# Varying a minibinder against an HMA domain

The target is an HMA domain-containing protein from Pseudomonadota.

Target sequence: MYEFSIQNMTCGHCAGTVEKAIKATDPTALAKVDLPTRTAKVETTVDPATIAAAIENAGYPNSFKSL

Starting binder: SLSAVEQIKRLLALIDLPEVAGERQELIDLLEEGEREGLPEEVFEAVLEDSRAFLADVREEGRLPPQMARAFLNANRDFMRDEIRAYRRRYLNR

All structures and binding effects described here are computed predictions, not measurements.

## Trial 1: F79Q

The starting binder is the first incumbent, the design to beat. On its helix 4, F79 rests against the target's H13, and F79Q swaps that aromatic ring for a polar amide.

Bearing F79Q, the binder is predicted to bind far less strongly. No reliable complex emerges, which suggests that H13 needs the broad face of the ring to lean on.

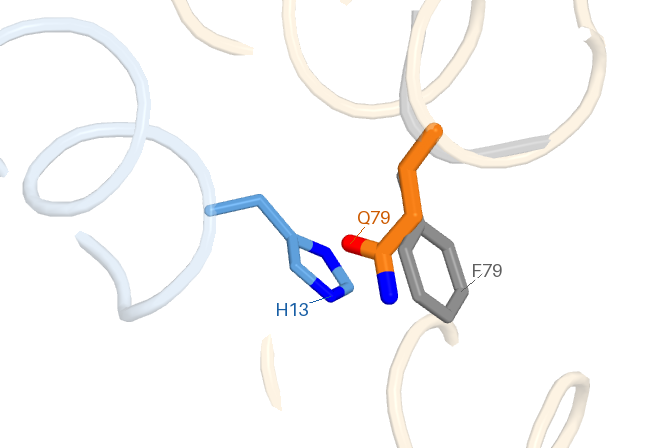
F79Q overlaid on the incumbent's pose near target H13, with the old side chain gray, the new one orange and target residues blue. In every panel, a dashed line is a polar contact in that particular model; the text counts only contacts that most of the models share.

## Trial 2: Q67H

Q67, also on helix 4, only grazes N8 in a target loop. Q67H replaces its flexible amide with an imidazole ring.

Predicted binding after Q67H: sharply reduced. The variant has no dependable placement on the target. A rigid ring may fit poorly here, though so faint an original contact does little to explain the loss.

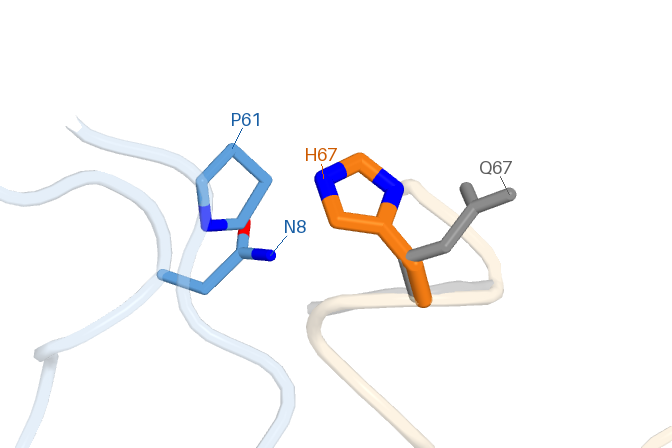
Q67H overlaid on the incumbent's pose, with target N8 and P61.

## Trial 3: A46E

On helix 3, A46 scarcely reaches the target's H13. A46E puts a longer, negatively charged side chain there.

So, A46E versus the incumbent: the variant is predicted to bind much tighter. E46 forms a hydrogen bond to H13, probably because glutamate has both the reach and the acceptor atoms that alanine lacks. This variant becomes the incumbent.

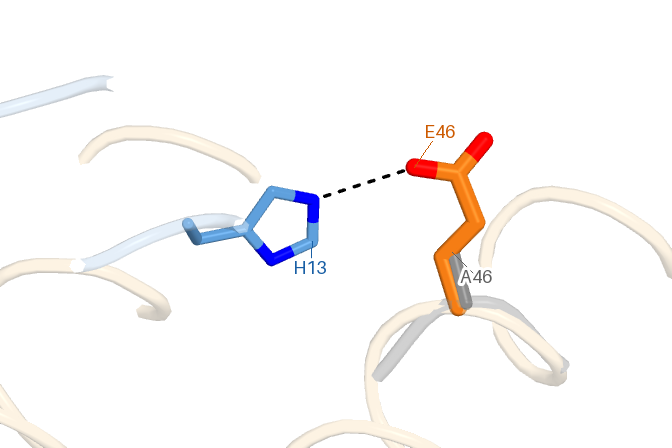
A46E beside target H13.

## Trial 4: D50Y

D50 on helix 3 lies against the target's C11 and H13, hydrogen bonding to the H13 side chain and to the backbone of G12 and H13. D50Y substitutes a large aromatic residue.

Once D50Y is made, the binder is expected to grip far more loosely, and no convincing bound arrangement appears. Aspartate likely caps the exposed backbone NH groups at the start of a target helix, a job that tyrosine is poorly shaped for.

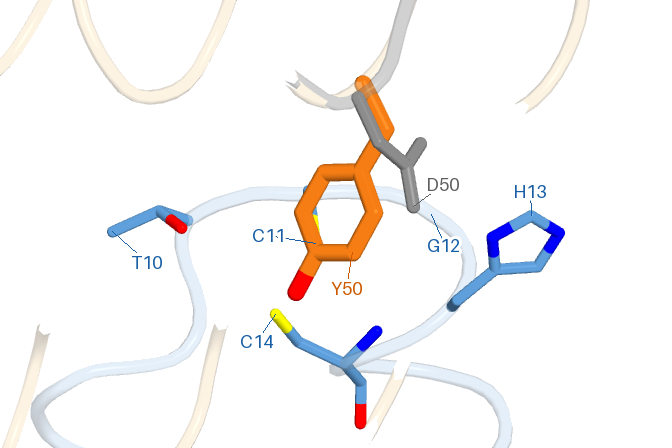
D50Y overlaid on the incumbent's pose, with target T10, C11, G12, H13 and C14.

## Trial 5: E46P

E46P places proline in helix 3, where glutamate hydrogen bonds to the target's H13.

If this change is made, the binder is predicted to bind far worse, with no trustworthy complex. Proline's side chain cannot make that bond, and it may also distort the helix that carries D50.

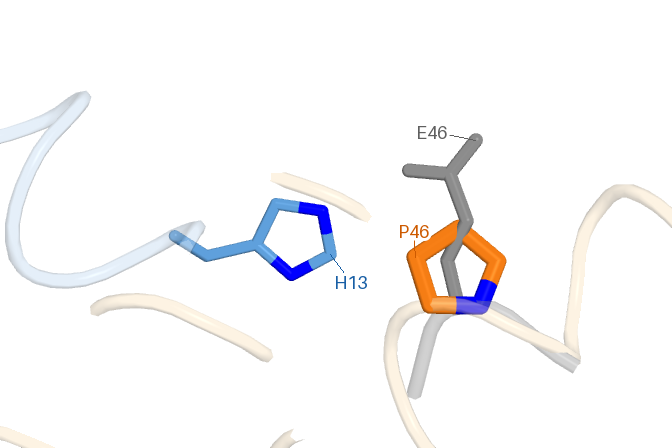
E46P overlaid on the incumbent's pose, with target H13.

## Trial 6: E46N

E46N trades the same glutamate, a partner of target H13, for a shorter, neutral side chain that is still polar.

With E46N, the binder is predicted to bind much less strongly. N46 merely brushes H13, and the hydrogen bond is gone. Polarity alone seems insufficient without glutamate's length, its charge or both.

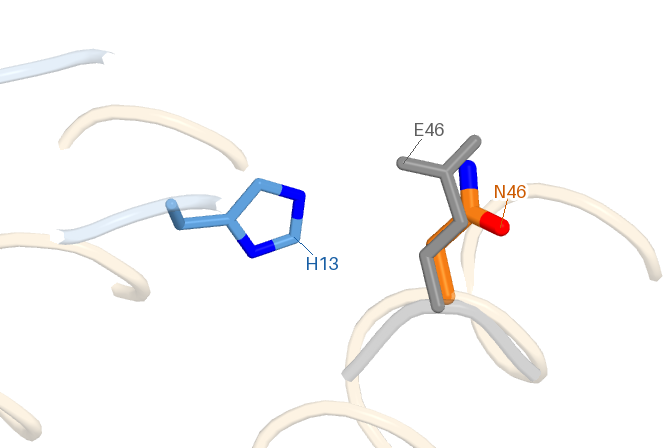
E46N beside target H13.

## Trial 7: F54W

F54 on helix 3 sits against T10 in the target's loop. F54W enlarges the ring and adds a hydrogen bond donor.

Computed binding after F54W: greatly reduced. W54 hydrogen bonds to T10 and contacts both T10 and C11, while binder E61 pairs with target R38 and binder F72 meets C11. However, E46 loses its bond to target H13, and binder D57 loses both T10 and its salt bridge to R38. The bigger ring probably shifts the interface, giving up more than it gains.

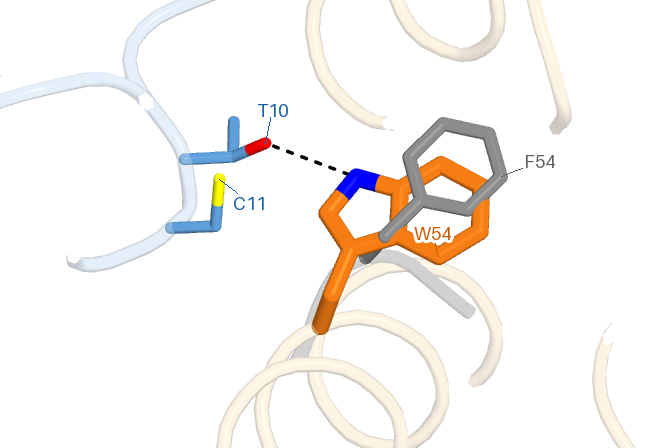
F54W with target T10 and C11.

## Trial 8: F79S

F79S replaces the helix 4 ring that covers target H13 with a small hydroxyl side chain.

Against the incumbent, the F79S variant is predicted to bind far more weakly, and its position on the target is uncertain. Serine and glutamine differ in size but fare alike, pointing to the missing ring as the likely cause.

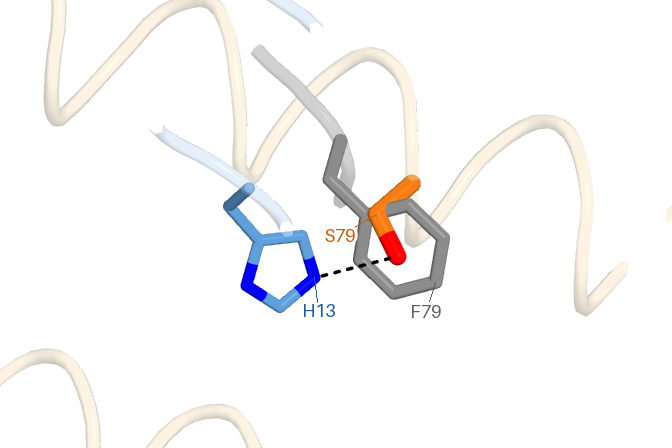
F79S beside target H13.

## Trial 9: D50Q

D50Q lengthens and neutralizes the aspartate that touches target C11 and hydrogen bonds to G12 and H13.

Once D50Q is made, the modelled grip is much looser, with no well-defined complex. Glutamine can form hydrogen bonds, so this site seems to need something more specific: a short, negatively charged group close to the target backbone.

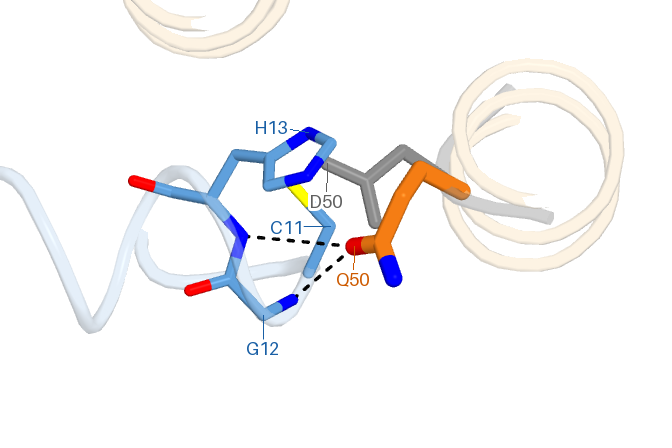
D50Q with target C11, G12 and H13.

## Trial 10: A75T

A75 on helix 4 nestles against H13 and C14 of the target helix. A75T introduces a branched side chain with a hydroxyl.

If A75T is made, predicted binding is far worse, and no credible docking results. The space may fit little more than a methyl group, and threonine also suits a helix less well than alanine does.

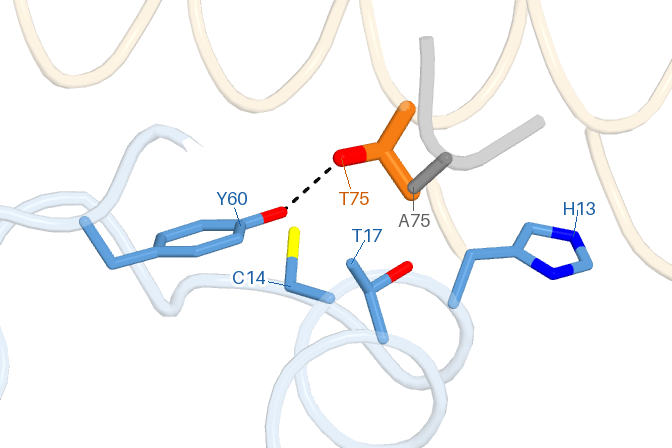
A75T with target H13, C14, T17 and Y60.

## Trial 11: F72N

F72 on helix 4 makes only glancing contact with the target's T10, C11 and C14. F72N makes it smaller and polar.

Bearing F72N, the binder is predicted to bind far less strongly and cannot be placed reliably. Those light contacts hardly account for this. The ring may support the binder's own fold or shield nearby hydrogen bonds from water.

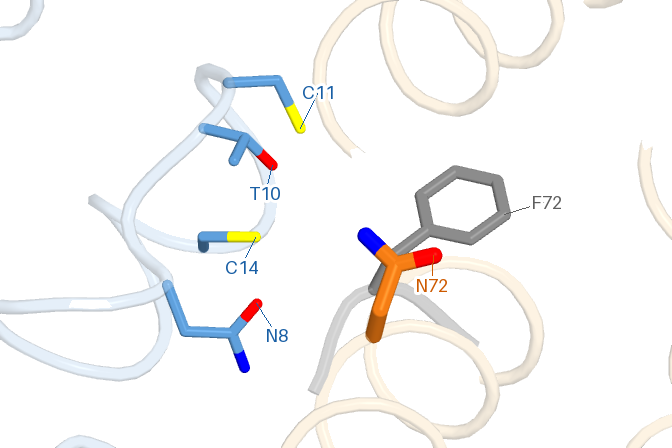
F72N with target N8, T10, C11 and C14.

## Trial 12: A86E

A86 lies farther along helix 4 and has no persistent contact with the target. A86E adds length and a negative charge.

Predicted binding after A86E: essentially unchanged. E86 finds no lasting partner either, so an added glutamate apparently needs something within reach to help. The incumbent keeps A86.

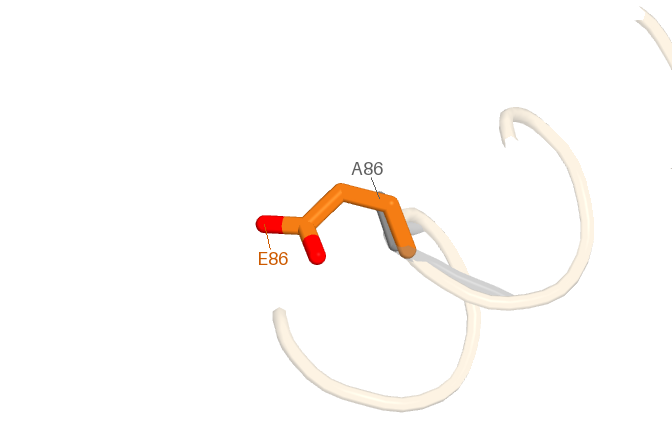
A86E, with no target residue close enough to be drawn.

## Trial 13: Q67S

In the incumbent, Q67 on helix 4 now leans on the target's P61. Q67S shortens it to a serine.

So, Q67S versus the incumbent: the variant is predicted to bind tighter. S67 hydrogen bonds to target N8 in place of the P61 contact. A compact hydroxyl may fit beside this loop better than either glutamine or histidine. Q67S joins A46E in the incumbent.

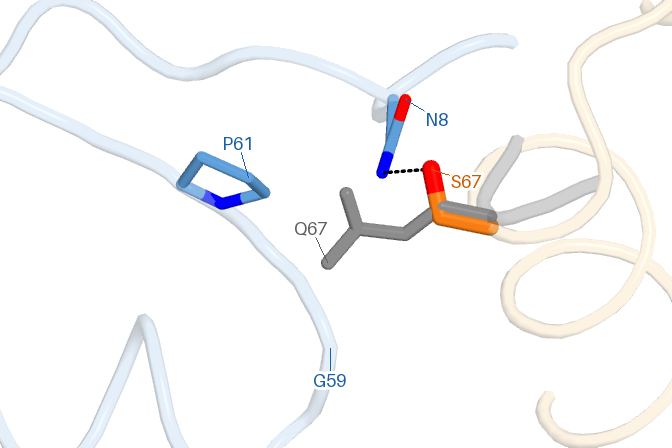
Q67S with target N8, G59 and P61.

## Trial 14: A75H

A75H puts an imidazole ring where alanine's methyl meets the target's H13 and C14.

Once A75H is made, the binder is expected to hold on far more loosely, and no clear binding mode emerges. As with threonine, the likely trouble is crowding where the two helices approach closely.

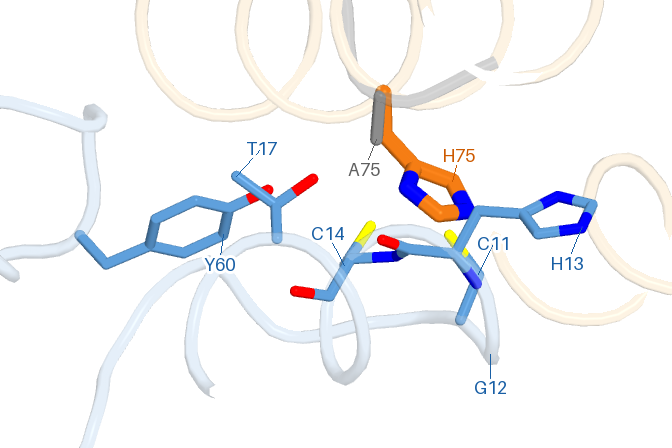
A75H overlaid on the incumbent's pose, with target C11, G12, H13, C14, T17 and Y60.

## Trial 15: D57V

D57 on helix 3 touches target T10 and forms a salt bridge with R38 on a target strand. D57V substitutes a branched, nonpolar side chain.

If D57V is made, the binder is predicted to bind better. V57 keeps the T10 contact and gives up the salt bridge. Valine may suit threonine's methyl group better, and exposed salt bridges often contribute little, but the contacts alone do not explain the gain. The incumbent now carries A46E, D57V and Q67S.

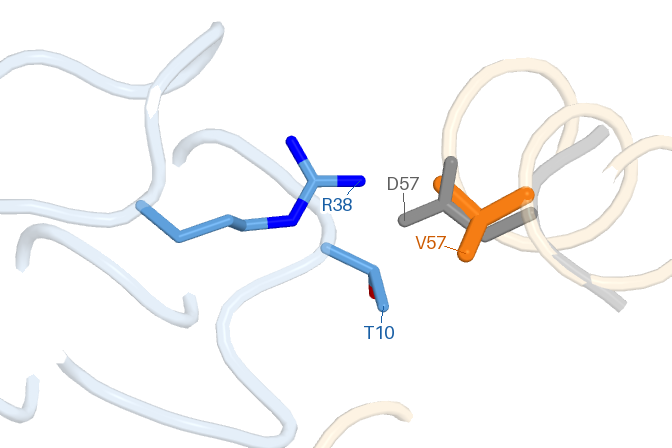
D57V with target T10 and R38.

## Trial 16: N76L

N76 on helix 4 both presses against target H13 and hydrogen bonds to it. N76L offers a roughly similar shape with no polar group.

Bearing N76L, the binder is predicted to bind less strongly. L76 still touches H13 but cannot bond to it. Binder E46 gains packing against H13, and at target C11, binder F72 makes contact while A53 loses it. The missing hydrogen bond is the likeliest cost.

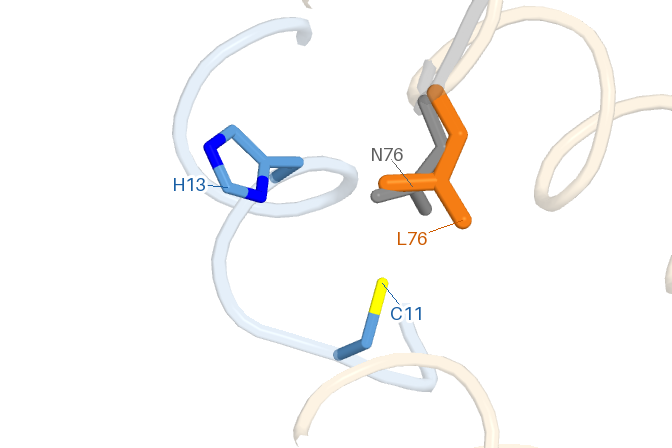
N76L with target C11 and H13.

## Trial 17: N76Y

N76Y exchanges the same amide, bonded to target H13, for a bulky phenol ring.

Modelled binding after N76Y: much reduced. Y76 contacts target C11 and H13 without a hydrogen bond, while binder E46 and F72 settle against H13 and C11, respectively. Binder D50, however, loses C11 and its bonds to the backbone of G12 and H13. The ring seems to pry that anchor loose, which would explain why tyrosine costs more than leucine.

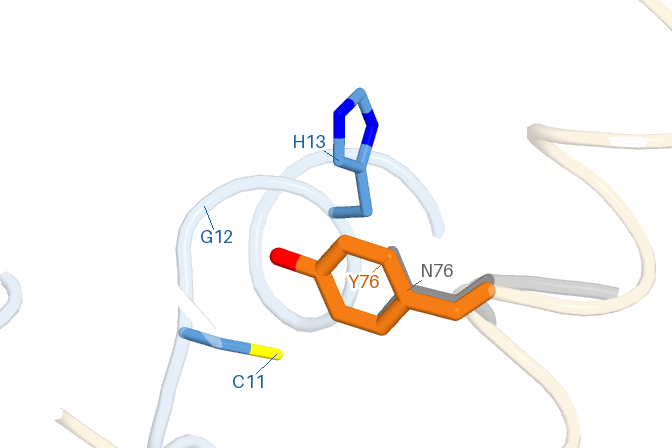
N76Y with target C11, G12 and H13.

## Trial 18: E46R

E46R reverses the charge of the helix 3 glutamate that hydrogen bonds to target H13.

Set against the incumbent, the E46R variant is predicted to bind more weakly. R46 only skims H13, so length alone is apparently not enough. Together with alanine, proline and asparagine, this suggests a need for an acceptor that reaches the histidine.

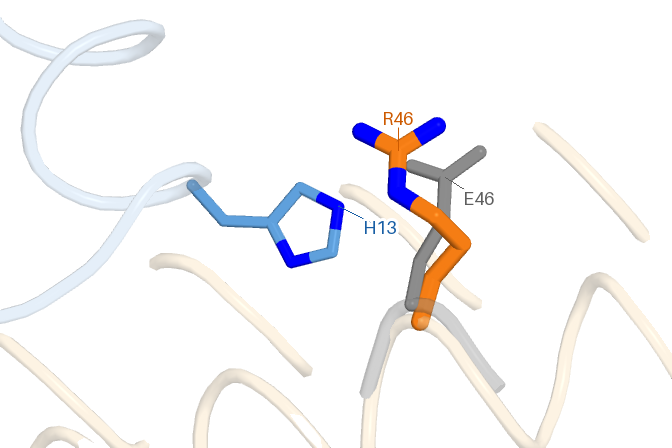
E46R beside target H13.

## Trial 19: N76Q

N76Q lengthens by one carbon the amide side chain that touches and hydrogen bonds to target H13.

Once N76Q is made, the binder is expected to grip about as tightly as the incumbent. Q76 retains both interactions with H13, while binder F72 replaces A53 against target C11. That swap also occurs with leucine, supporting the idea that the hydrogen bond is what matters here. The incumbent keeps N76.

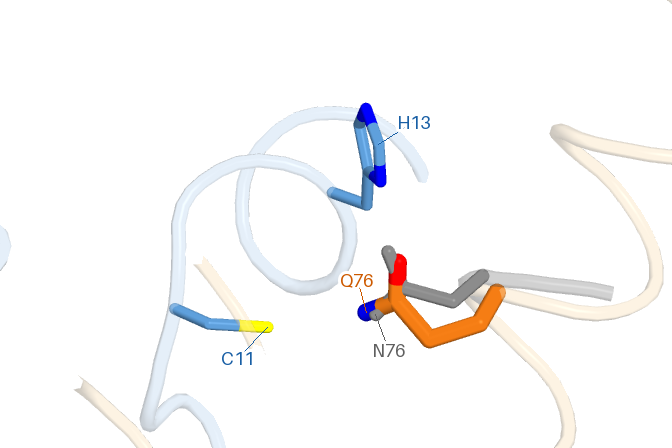
N76Q with target C11 and H13.

## The best design

The top-ranked variant carries A46E, D57V and Q67S. It is predicted to bind far better than the starting binder, and its interface is modelled with confidence.

Final sequence: SLSAVEQIKRLLALIDLPEVAGERQELIDLLEEGEREGLPEEVFEEVLEDSRAFLAVVREEGRLPPSMARAFLNANRDFMRDEIRAYRRRYLNR

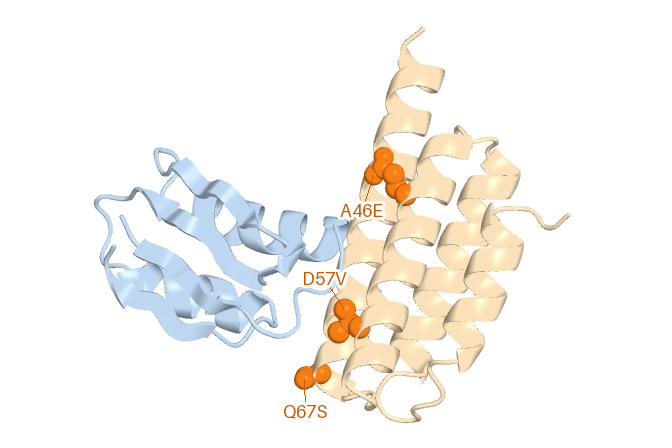
The whole final complex, with the target pale blue, the binder pale orange and the side chains that differ from the start as orange spheres.

## What this target wants from a binder

The predictions favor a binder whose helices 3 and 4 surround the target's H13. On the binder, that means a short carboxylate at position 50 to meet H13 and the adjoining backbone, a glutamate at 46 to reach the histidine, and an amide at 76, either asparagine or glutamine. A small alanine at 75 and a phenylalanine at 79 complete the enclosure.

Along the target loop from N8 to C11, the predictions favor a small hydrogen bonding serine at binder position 67, valine at 57, and phenylalanines at 54 and 72. The final model also pairs binder A53 with target C11, binder M68 with target N8 and T10, and binder A71 with target Y60, through packing and a backbone hydrogen bond. Binder D82 forms a salt bridge with target K20. These four binder positions are never varied, so their preferences remain open.

The predictions argue against extra bulk at 50, 54 and 75, a histidine at 67, a nonpolar or aromatic side chain at 76, polar replacements at 72 and 79, and giving up the acids at 46 and 50. New contacts appear to be poor compensation when they come at the expense of the hydrogen bonds around the target's H13.